The binder covered a surface of the autoinducer 2-degrading protein made up of helical segments, neighbouring strands and loops, with charged side chains interspersed among hydrophobic ones. All structures and outcomes described here are computational predictions, and none was checked by experiment.

Target sequence: MIAKPSQLSYRIGMEVRVVTICVKPEYYDQFEEVTAKNHAASLEEPGVVRFDVLKDEQNPGVYALYEMYRDSGAILAHKESRHYKAWRDQVEPMMEHPRHGMDFTLLYPEKTGKD

Starting 94-residue minibinder: KTAAEEEREDAVFLYALLRKTKKNASRERKEEVVAMSKKAIAKKAKKTGDKAAAKKAKKTVELMLLGNSDLVDAEDIKLLVKHFIDELFAVLLQ

Predicted structure:
């Protein structure tokens, strides 16, 4: 058995993700309703710094989630939550294709106002 | 610590290692890490008989390092911890 290294040496700072979602036309209202509930619950998580839900004004049915987490453990905690799992199970059939997540480094601001 | 708490800590650490590797490594290095991970998973599964777990584990590693990691759920990470954590740490911490 390999000895586990210190987890503190592998913590990286703020994790930023942008998740693009393409929703079938018959589900626009339902998607927004379900996602509003996940948004509210996600903001109560101690590891979630931001959780913005964005709607593309030029391409109907295209949404983005702007997600900011304190670290990678916070992302995993989000994925373990009942509200995330409820959201995932309800909205996956609404999507035109699998959602796409992008990882970003936060360049500015250098500090958030929410610690 | 309880066994459940240790598994959770292992899952967090493994998840962080996979994300750090994806973020920091070249495409070529990530492909190498995936190949080494698949070999290590297959070797362990041959000894234990866990073929279904190995198939899922290989897909999870591939998605985390080369694919759409947003599709990886917490249960997928827990499966890696349960069956293949020593093998994956050996690869990822090189």
């Amino acid at each position: 058995m390999i000895a586990k290294p210190s987890q503190l040496s592998y913590r990286i700072g703020m994790e930023v993700r942008v998740v693009t979602i393409c929703v079938k036309p018959e589900y626009y209202d339902q998607f927004e309703e379900v996602t509003a509930k996940n948004h509210a619950a996600s903001l109560e998580e101690p590891g979630v710094v931001r959780f913005d839900v964005l709607k593309d004004e030029q391409n109907p049915g295209v949404y983005a989630l702007y997600e900011m987490y304190r670290d990678s453990g916070a992302i995993l905690a989000h994925k373990e939550s009942r509200h995330y799992k409820a959201w995932r199970d309800q909205v996956e059939p609404m999507m035109e294709h699998p959602r796409h997540g992008m990882d970003f480094t936060l360049l500015y601001p250098e500090k958030t106002g929410k610690d | 610590k309880t066994a459940a708490e240790e598994e959770r800590e292992d899952a967090v650490f493994l998840y962080a290692l996979l994300r750090k590797t994806k973020k920091n490594a070249s495409r070529e290095r990530k492909e190498e890490v995936v190949a080494m991970s698949k070999k290590a998973i297959a070797k362990k599964a041959k000894k234990t008989g866990d073929k279904a777990a190995a198939k899922k584990a290989k897909k999870t590693v591939e998605l985390m390092l080369l694919g759409n990691s947003d599709l990886v759920d917490a249960e997928d990470i827990k499966l890696l911890v349960k069956h293949f954590i020593d093998e994956l740490f050996a690869v990822l911490l090189q």

The binder met this surface through its first helix, its fourth helix and the loop preceding the fourth. Each trial made several replacements in the binder and was compared with the baseline, the best design up to that point.

## Trial 1

Ala11Glu/Tyr15Leu/Ala16Val/Asp86Met was predicted to weaken binding. Tyr15, in the first helix, had rested against target Ser72, Ile75 and Leu76, whereas the smaller leucine reached only Ser72. Glu11 also brought a negative charge near target Glu80. Either change could have contributed, while positions 16 and 86 remained marginal to the interface.

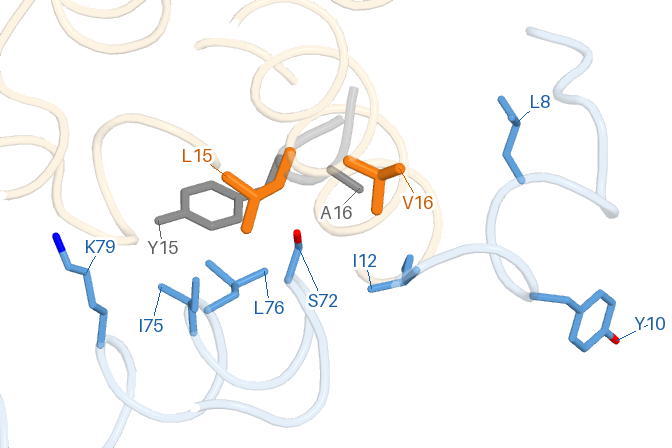
Tyr15Leu and Ala16Val near target Ser72, Ile75 and Leu76, with old side chains in gray, new ones in orange and target residues in blue. Dashes in these pictures mark polar contacts in a single prediction; only those that persist from model to model count as bonds in the text.

## Trial 2

With Asp10Trp/Arg19Tyr/Val72Asp/Glu75Val, the design was predicted to bind more weakly. Arg19, also in the first helix, had formed salt bridges with target Glu15 and Asp103. Tyrosine hydrogen-bonded to Asp103 but could not offset these charges. Binder positions 72 and 75 lost their links to target Lys79 and Lys85, and Trp10 traded a salt bridge for packing near the target's N-terminus.

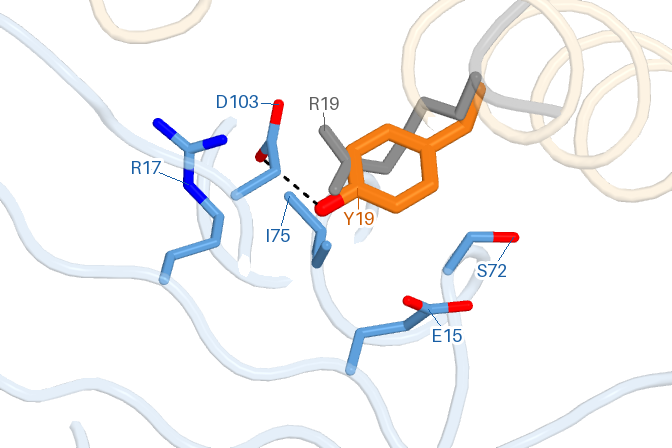
Arg19Tyr beside target Glu15, Arg17 and Asp103.

## Trial 3

Arg8Lys/Ser69Trp/Ala90Tyr left predicted binding essentially unchanged. Lys8 did not keep the arginine's salt bridge to target Glu80. In the loop, Trp69 lay against target Arg17 and hydrogen-bonded to Asp103, while Tyr90 met target Ile2. Gains and losses may have cancelled.

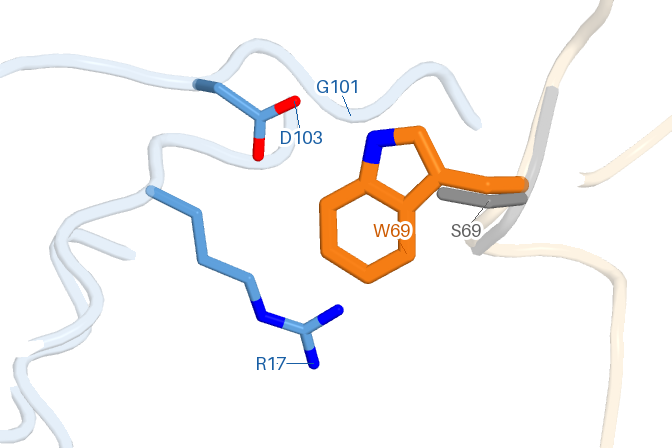
Ser69Trp with target Arg17, Gly101 and Asp103.

## Trial 4

Arg19Ala/Asp70Leu/Ala74Thr/Leu93His was predicted to weaken binding greatly. No reliable binding arrangement emerged, so only the old contacts offered clues. Loop residue Asp70 had paired with target Arg17 and Arg99, and Arg19 with the target's acidic patch. Removing both charges plausibly undermined the interface, although the other replacements also affected contact positions.

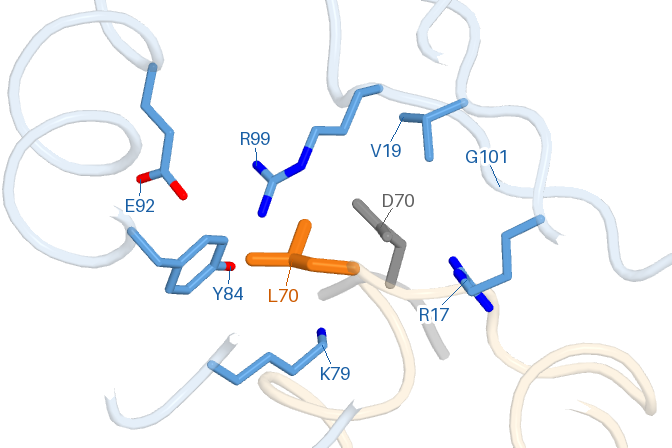
Asp70Leu, overlaid on the baseline pose, near target Arg17, Val19, Lys79 and Arg99.

## Trial 5

The Ala11Val/Glu75Arg/Asp86Glu variant was predicted to bind about as tightly as the baseline. Reversing the charge at position 75, in the fourth helix, removed a salt bridge to target Lys85, suggesting that this pairing was dispensable. Val11 only grazed target Leu76, as alanine had, and Glu86 made no lasting contact.

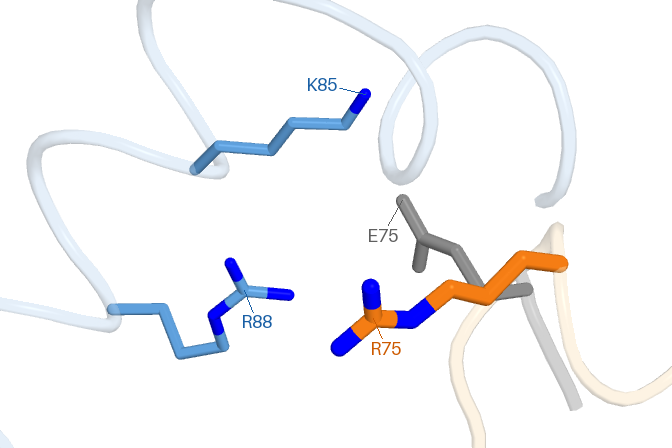
Glu75Arg near target Lys85 and Arg88.

## Trial 6

No appreciable change in binding was predicted for Glu9Lys/Leu17Tyr/Lys20Asn. Binder Leu17 and Lys20 had both leaned on target Tyr10, and their replacements largely gave up that contact. The hydrogen bond from the binder's backbone at position 9 to target Gln7 also disappeared. This edge of the interface therefore seemed to contribute little.

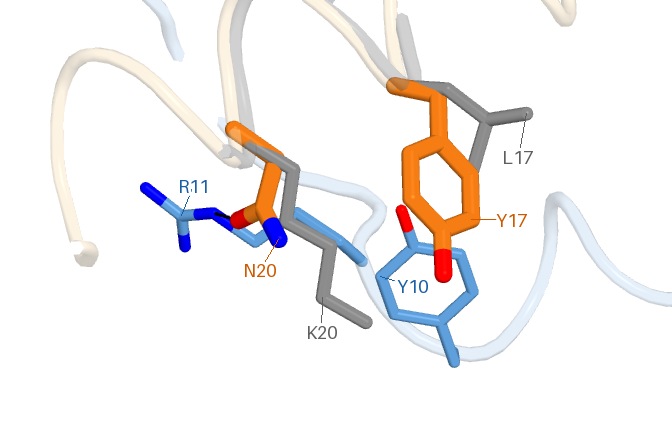
Lys20Asn and Leu17Tyr near target Tyr10 and Arg11.

## Trial 7

Asp10Asn/Ala52Lys was predicted to strengthen binding and became the baseline. Asn10 lost the aspartate's salt bridge to target Lys4, and position 52, in the third helix, had no stable contact before or after. Binder Phe13 also lost its packing on target Pro5, Gln7 and Tyr10. The contacts did not account for the gain.

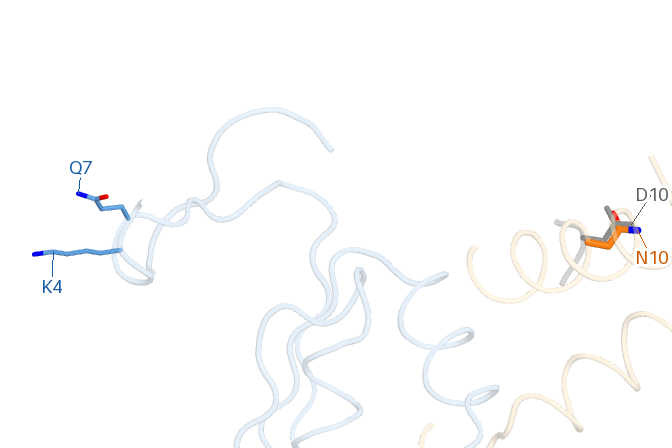
Asp10Asn near target Lys4 and Gln7.

## Trial 8

Val12Ile/Lys22Arg/Lys43Glu was predicted to bind more tightly and was carried forward. In the first helix, Lys22 had by now formed a salt bridge with target Asp103. Arginine kept it and added packing, perhaps through its broad guanidinium group, while binder Ser69 gained a hydrogen bond to target Arg17. Ile12 remained peripheral and Glu43 made no steady contact, but no replacement could be credited alone.

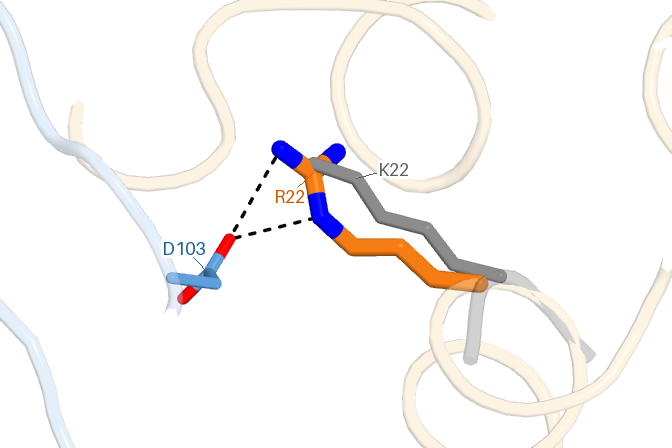
Lys22Arg beside target Asp103.

## Trial 9

Much weaker binding was predicted for Ile12Trp/Tyr15Asp/Asp70Phe. The variant could not be placed reliably on the target. In the baseline, Asp70 paired with target Arg17, Lys79 and Arg99, a basic cluster whose charge phenylalanine could not balance. Asp15 also put a carboxylate where a ring had covered target Ile75 and Leu76, another likely penalty.

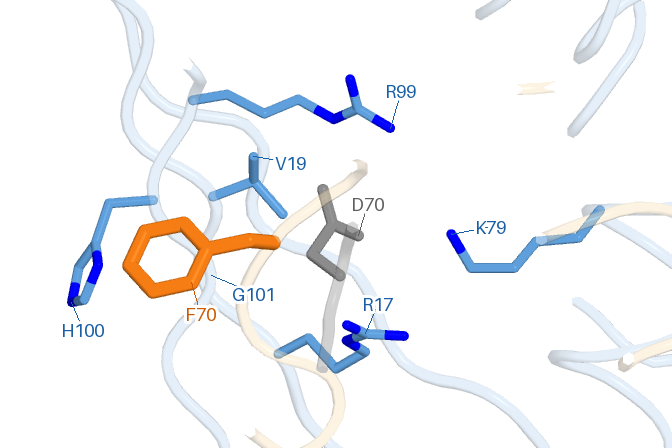
Asp70Phe, overlaid on the baseline pose, among target Arg17, Lys79 and Arg99.

## Trial 10

Tyr15Phe/Arg22His/Asn68Tyr was predicted to bind more weakly. The binder shifted, and Phe15 retained target Ile75 and Leu76 but lost Ser72. His22 gave up the salt bridge to target Asp103. In the loop, Asn68 had hydrogen-bonded to the backbone of target Arg99 and Gly101, whereas the bulkier tyrosine only brushed that region. These polar losses probably added up.

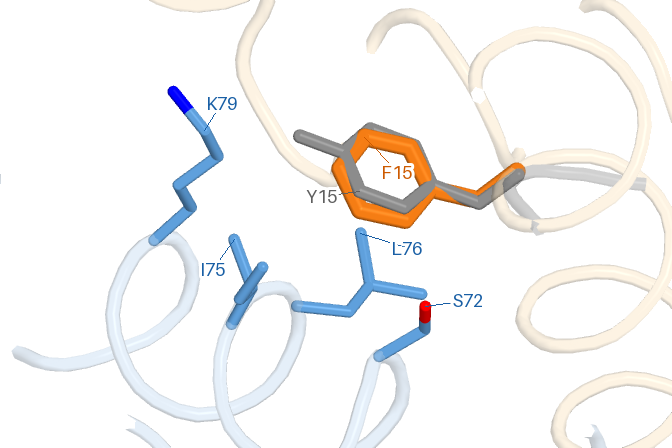
Tyr15Phe near target Ser72, Ile75 and Leu76, with the old binder overlaid on the new pose.

## Trial 11

For Ala16Pro/Leu71Gly/Glu75Pro/Lys78Val, the prediction was far weaker binding. The complex had no dependable geometry. The replacements removed the packing of Leu71 on target Pro98 and the salt bridge that Glu75 now made with target Arg88. Prolines may also have distorted the first and fourth helices, and glycine may have loosened the loop.

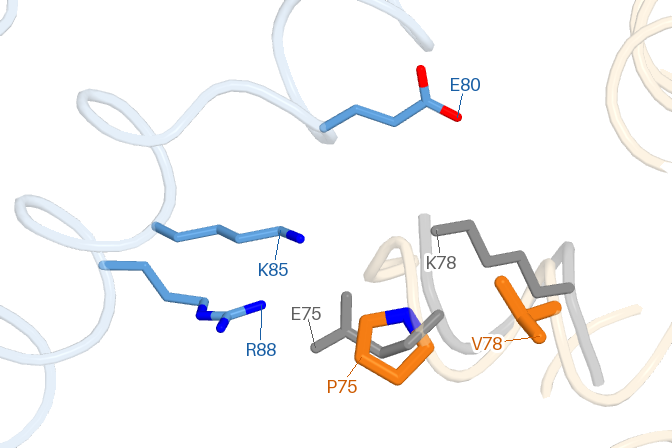
Glu75Pro and Lys78Val, overlaid on the baseline pose, near target Glu80, Lys85 and Arg88.

## Trial 12

Ala11Ser/Arg19Lys/Glu75Leu was predicted to weaken binding markedly. Lys19 kept the salt bridge to target Asp103 but not that to Glu15, suggesting that arginine's forked head group mattered as well as its charge. Leu75 lost the pairing with target Arg88. Because Arg75 had been tolerated in trial 5, position 19 was the likelier cause, though it was not isolated.

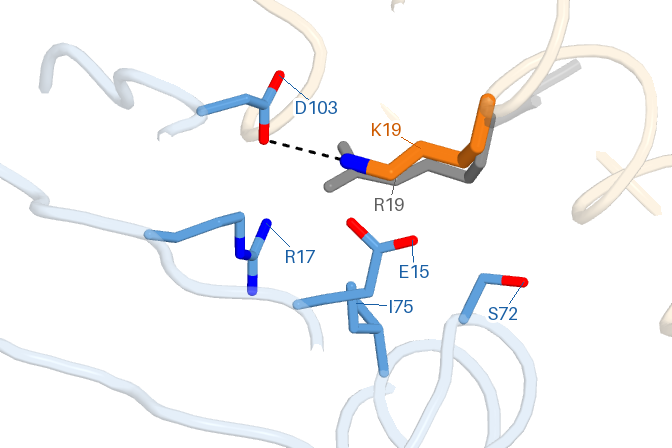
Arg19Lys with target Glu15 and Asp103.

## Trial 13

The Arg8Gln/Tyr15His/Arg19Tyr/Leu71Gln design was predicted to bind much more weakly. His15 preserved the tyrosine's packing and added a hydrogen bond to the backbone of target Ser72. However, Tyr19 exchanged its salt bridges for hydrogen bonds to target Arg17 and Asp103, and Gln8 made a similar exchange at target Glu80. Gln71 only skimmed target Pro98 and Arg99. Neutral hydrogen bonds apparently compensated poorly for lost charge pairs.

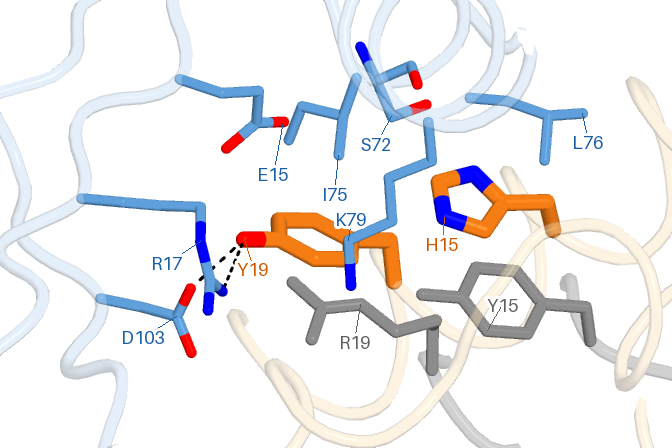
Arg19Tyr and Tyr15His near target Glu15, Ser72, Ile75, Leu76 and Asp103.

## Trial 14

Tyr15Ile/Asp70Arg/Leu71Gln/Asp73Phe was predicted to weaken binding severely. No credible docked arrangement was obtained. Arg70 would have brought positive charge into the target's basic cluster. Phe73 removed another loop carboxylate, which had paired with target Lys79 and Arg88 and hydrogen-bonded to Tyr84. Lost charge complementarity was a plausible cause, alongside altered packing at positions 15 and 71.

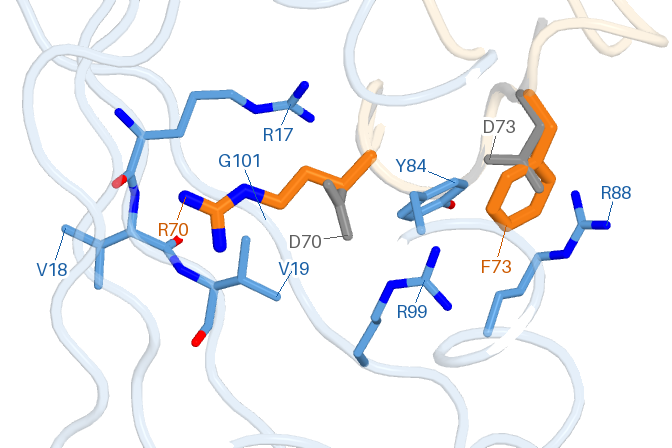
Asp70Arg and Asp73Phe, overlaid on the baseline pose, near target Arg17, Tyr84, Arg88 and Arg99.

## Trial 15

Tighter binding was predicted for Lys20Gln/Ala42Glu/Thr60Ile/Met64Glu, which became the baseline. None of these positions, spread over the first three helices, held a steady target contact before or after. Elsewhere, binder Phe13 regained target Pro5 and Leu71 settled against target Arg99, while Arg8 lost its salt bridge to target Glu80. An indirect effect on the binder's fold or charge was possible, but the contacts gave no clear explanation.

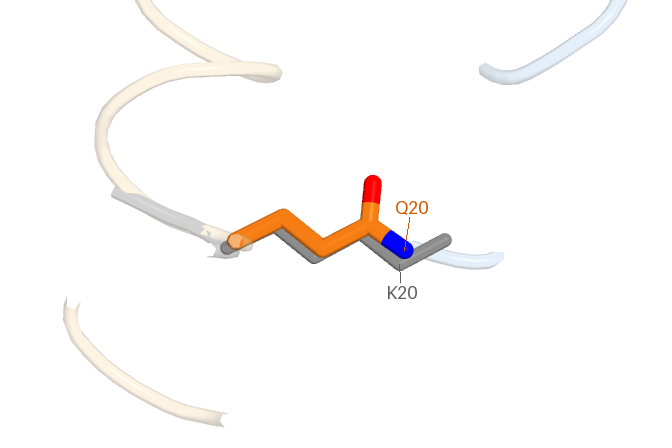
Lys20Gln, with the old binder overlaid on the new pose and no target residue close enough to be drawn.

## Trial 16

Glu9Met/Arg19His/Leu71Asn was predicted to bind more weakly. The binder moved, and His19 offered a hydrogen bond to target Glu15 in place of the salt bridges to Glu15 and Asp103. Asn71 lost the leucine's packing on target Arg99, and position 9 remained without stable contact. The changes at 19 and 71 were thus the likelier contributors.

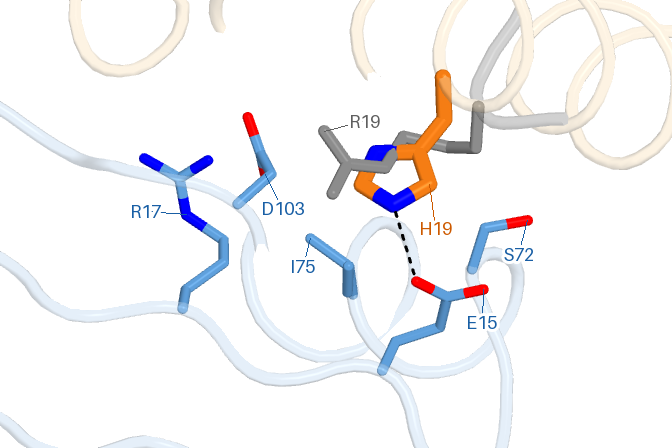
Arg19His with target Glu15, Arg17 and Asp103.

## Final design and target preferences

The best design combined trials 7, 8 and 15, giving Asp10Asn/Val12Ile/Lys20Gln/Lys22Arg/Ala42Glu/Lys43Glu/Ala52Lys/Thr60Ile/Met64Glu. It was predicted to bind much more tightly than the starting design, and its interface was modelled with confidence.

Final sequence: KTAAEEERENAIFLYALLRQTRKNASRERKEEVVAMSKKAIEEKAKKTGDKKAAKKAKKIVELELLGNSDLVDAEDIKLLVKHFIDELFAVLLQ

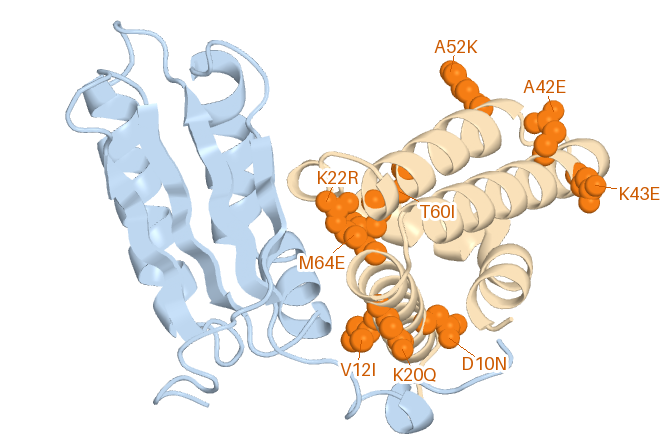
The final complex, with the target in pale blue, the binder in pale orange and side chains that differ from the start as orange spheres.

The predictions favored complementary charges on adjoining patches of the target. In the binder's first helix, Arg19 spanned target Glu15 and Asp103, supported by Arg22 and Lys23. In the loop, Asp70 faced target Arg17, Lys79 and Arg99, and Asp73 faced Lys79, Tyr84 and Arg88. Small polar side chains, Asn68 and Ser69, supplied hydrogen bonds nearby. Binder Tyr15 covered target Ser72, Ile75 and Leu76, with further packing from Leu71, Ala74 and Ile77.

Every variant that replaced binder Tyr15, Arg19, Asp70 or Leu71 was predicted to bind more weakly, although each carried other replacements too. The predictions therefore favored keeping tyrosine, arginine, a carboxylate and a hydrophobic side chain at these respective positions, and seeking gains around that core. They argued against hydrophobic or positive residues at 70, even the conservative lysine at 19, and prolines in the contacting helices. Contacts with target Lys4, Tyr10 and Lys85 appeared expendable.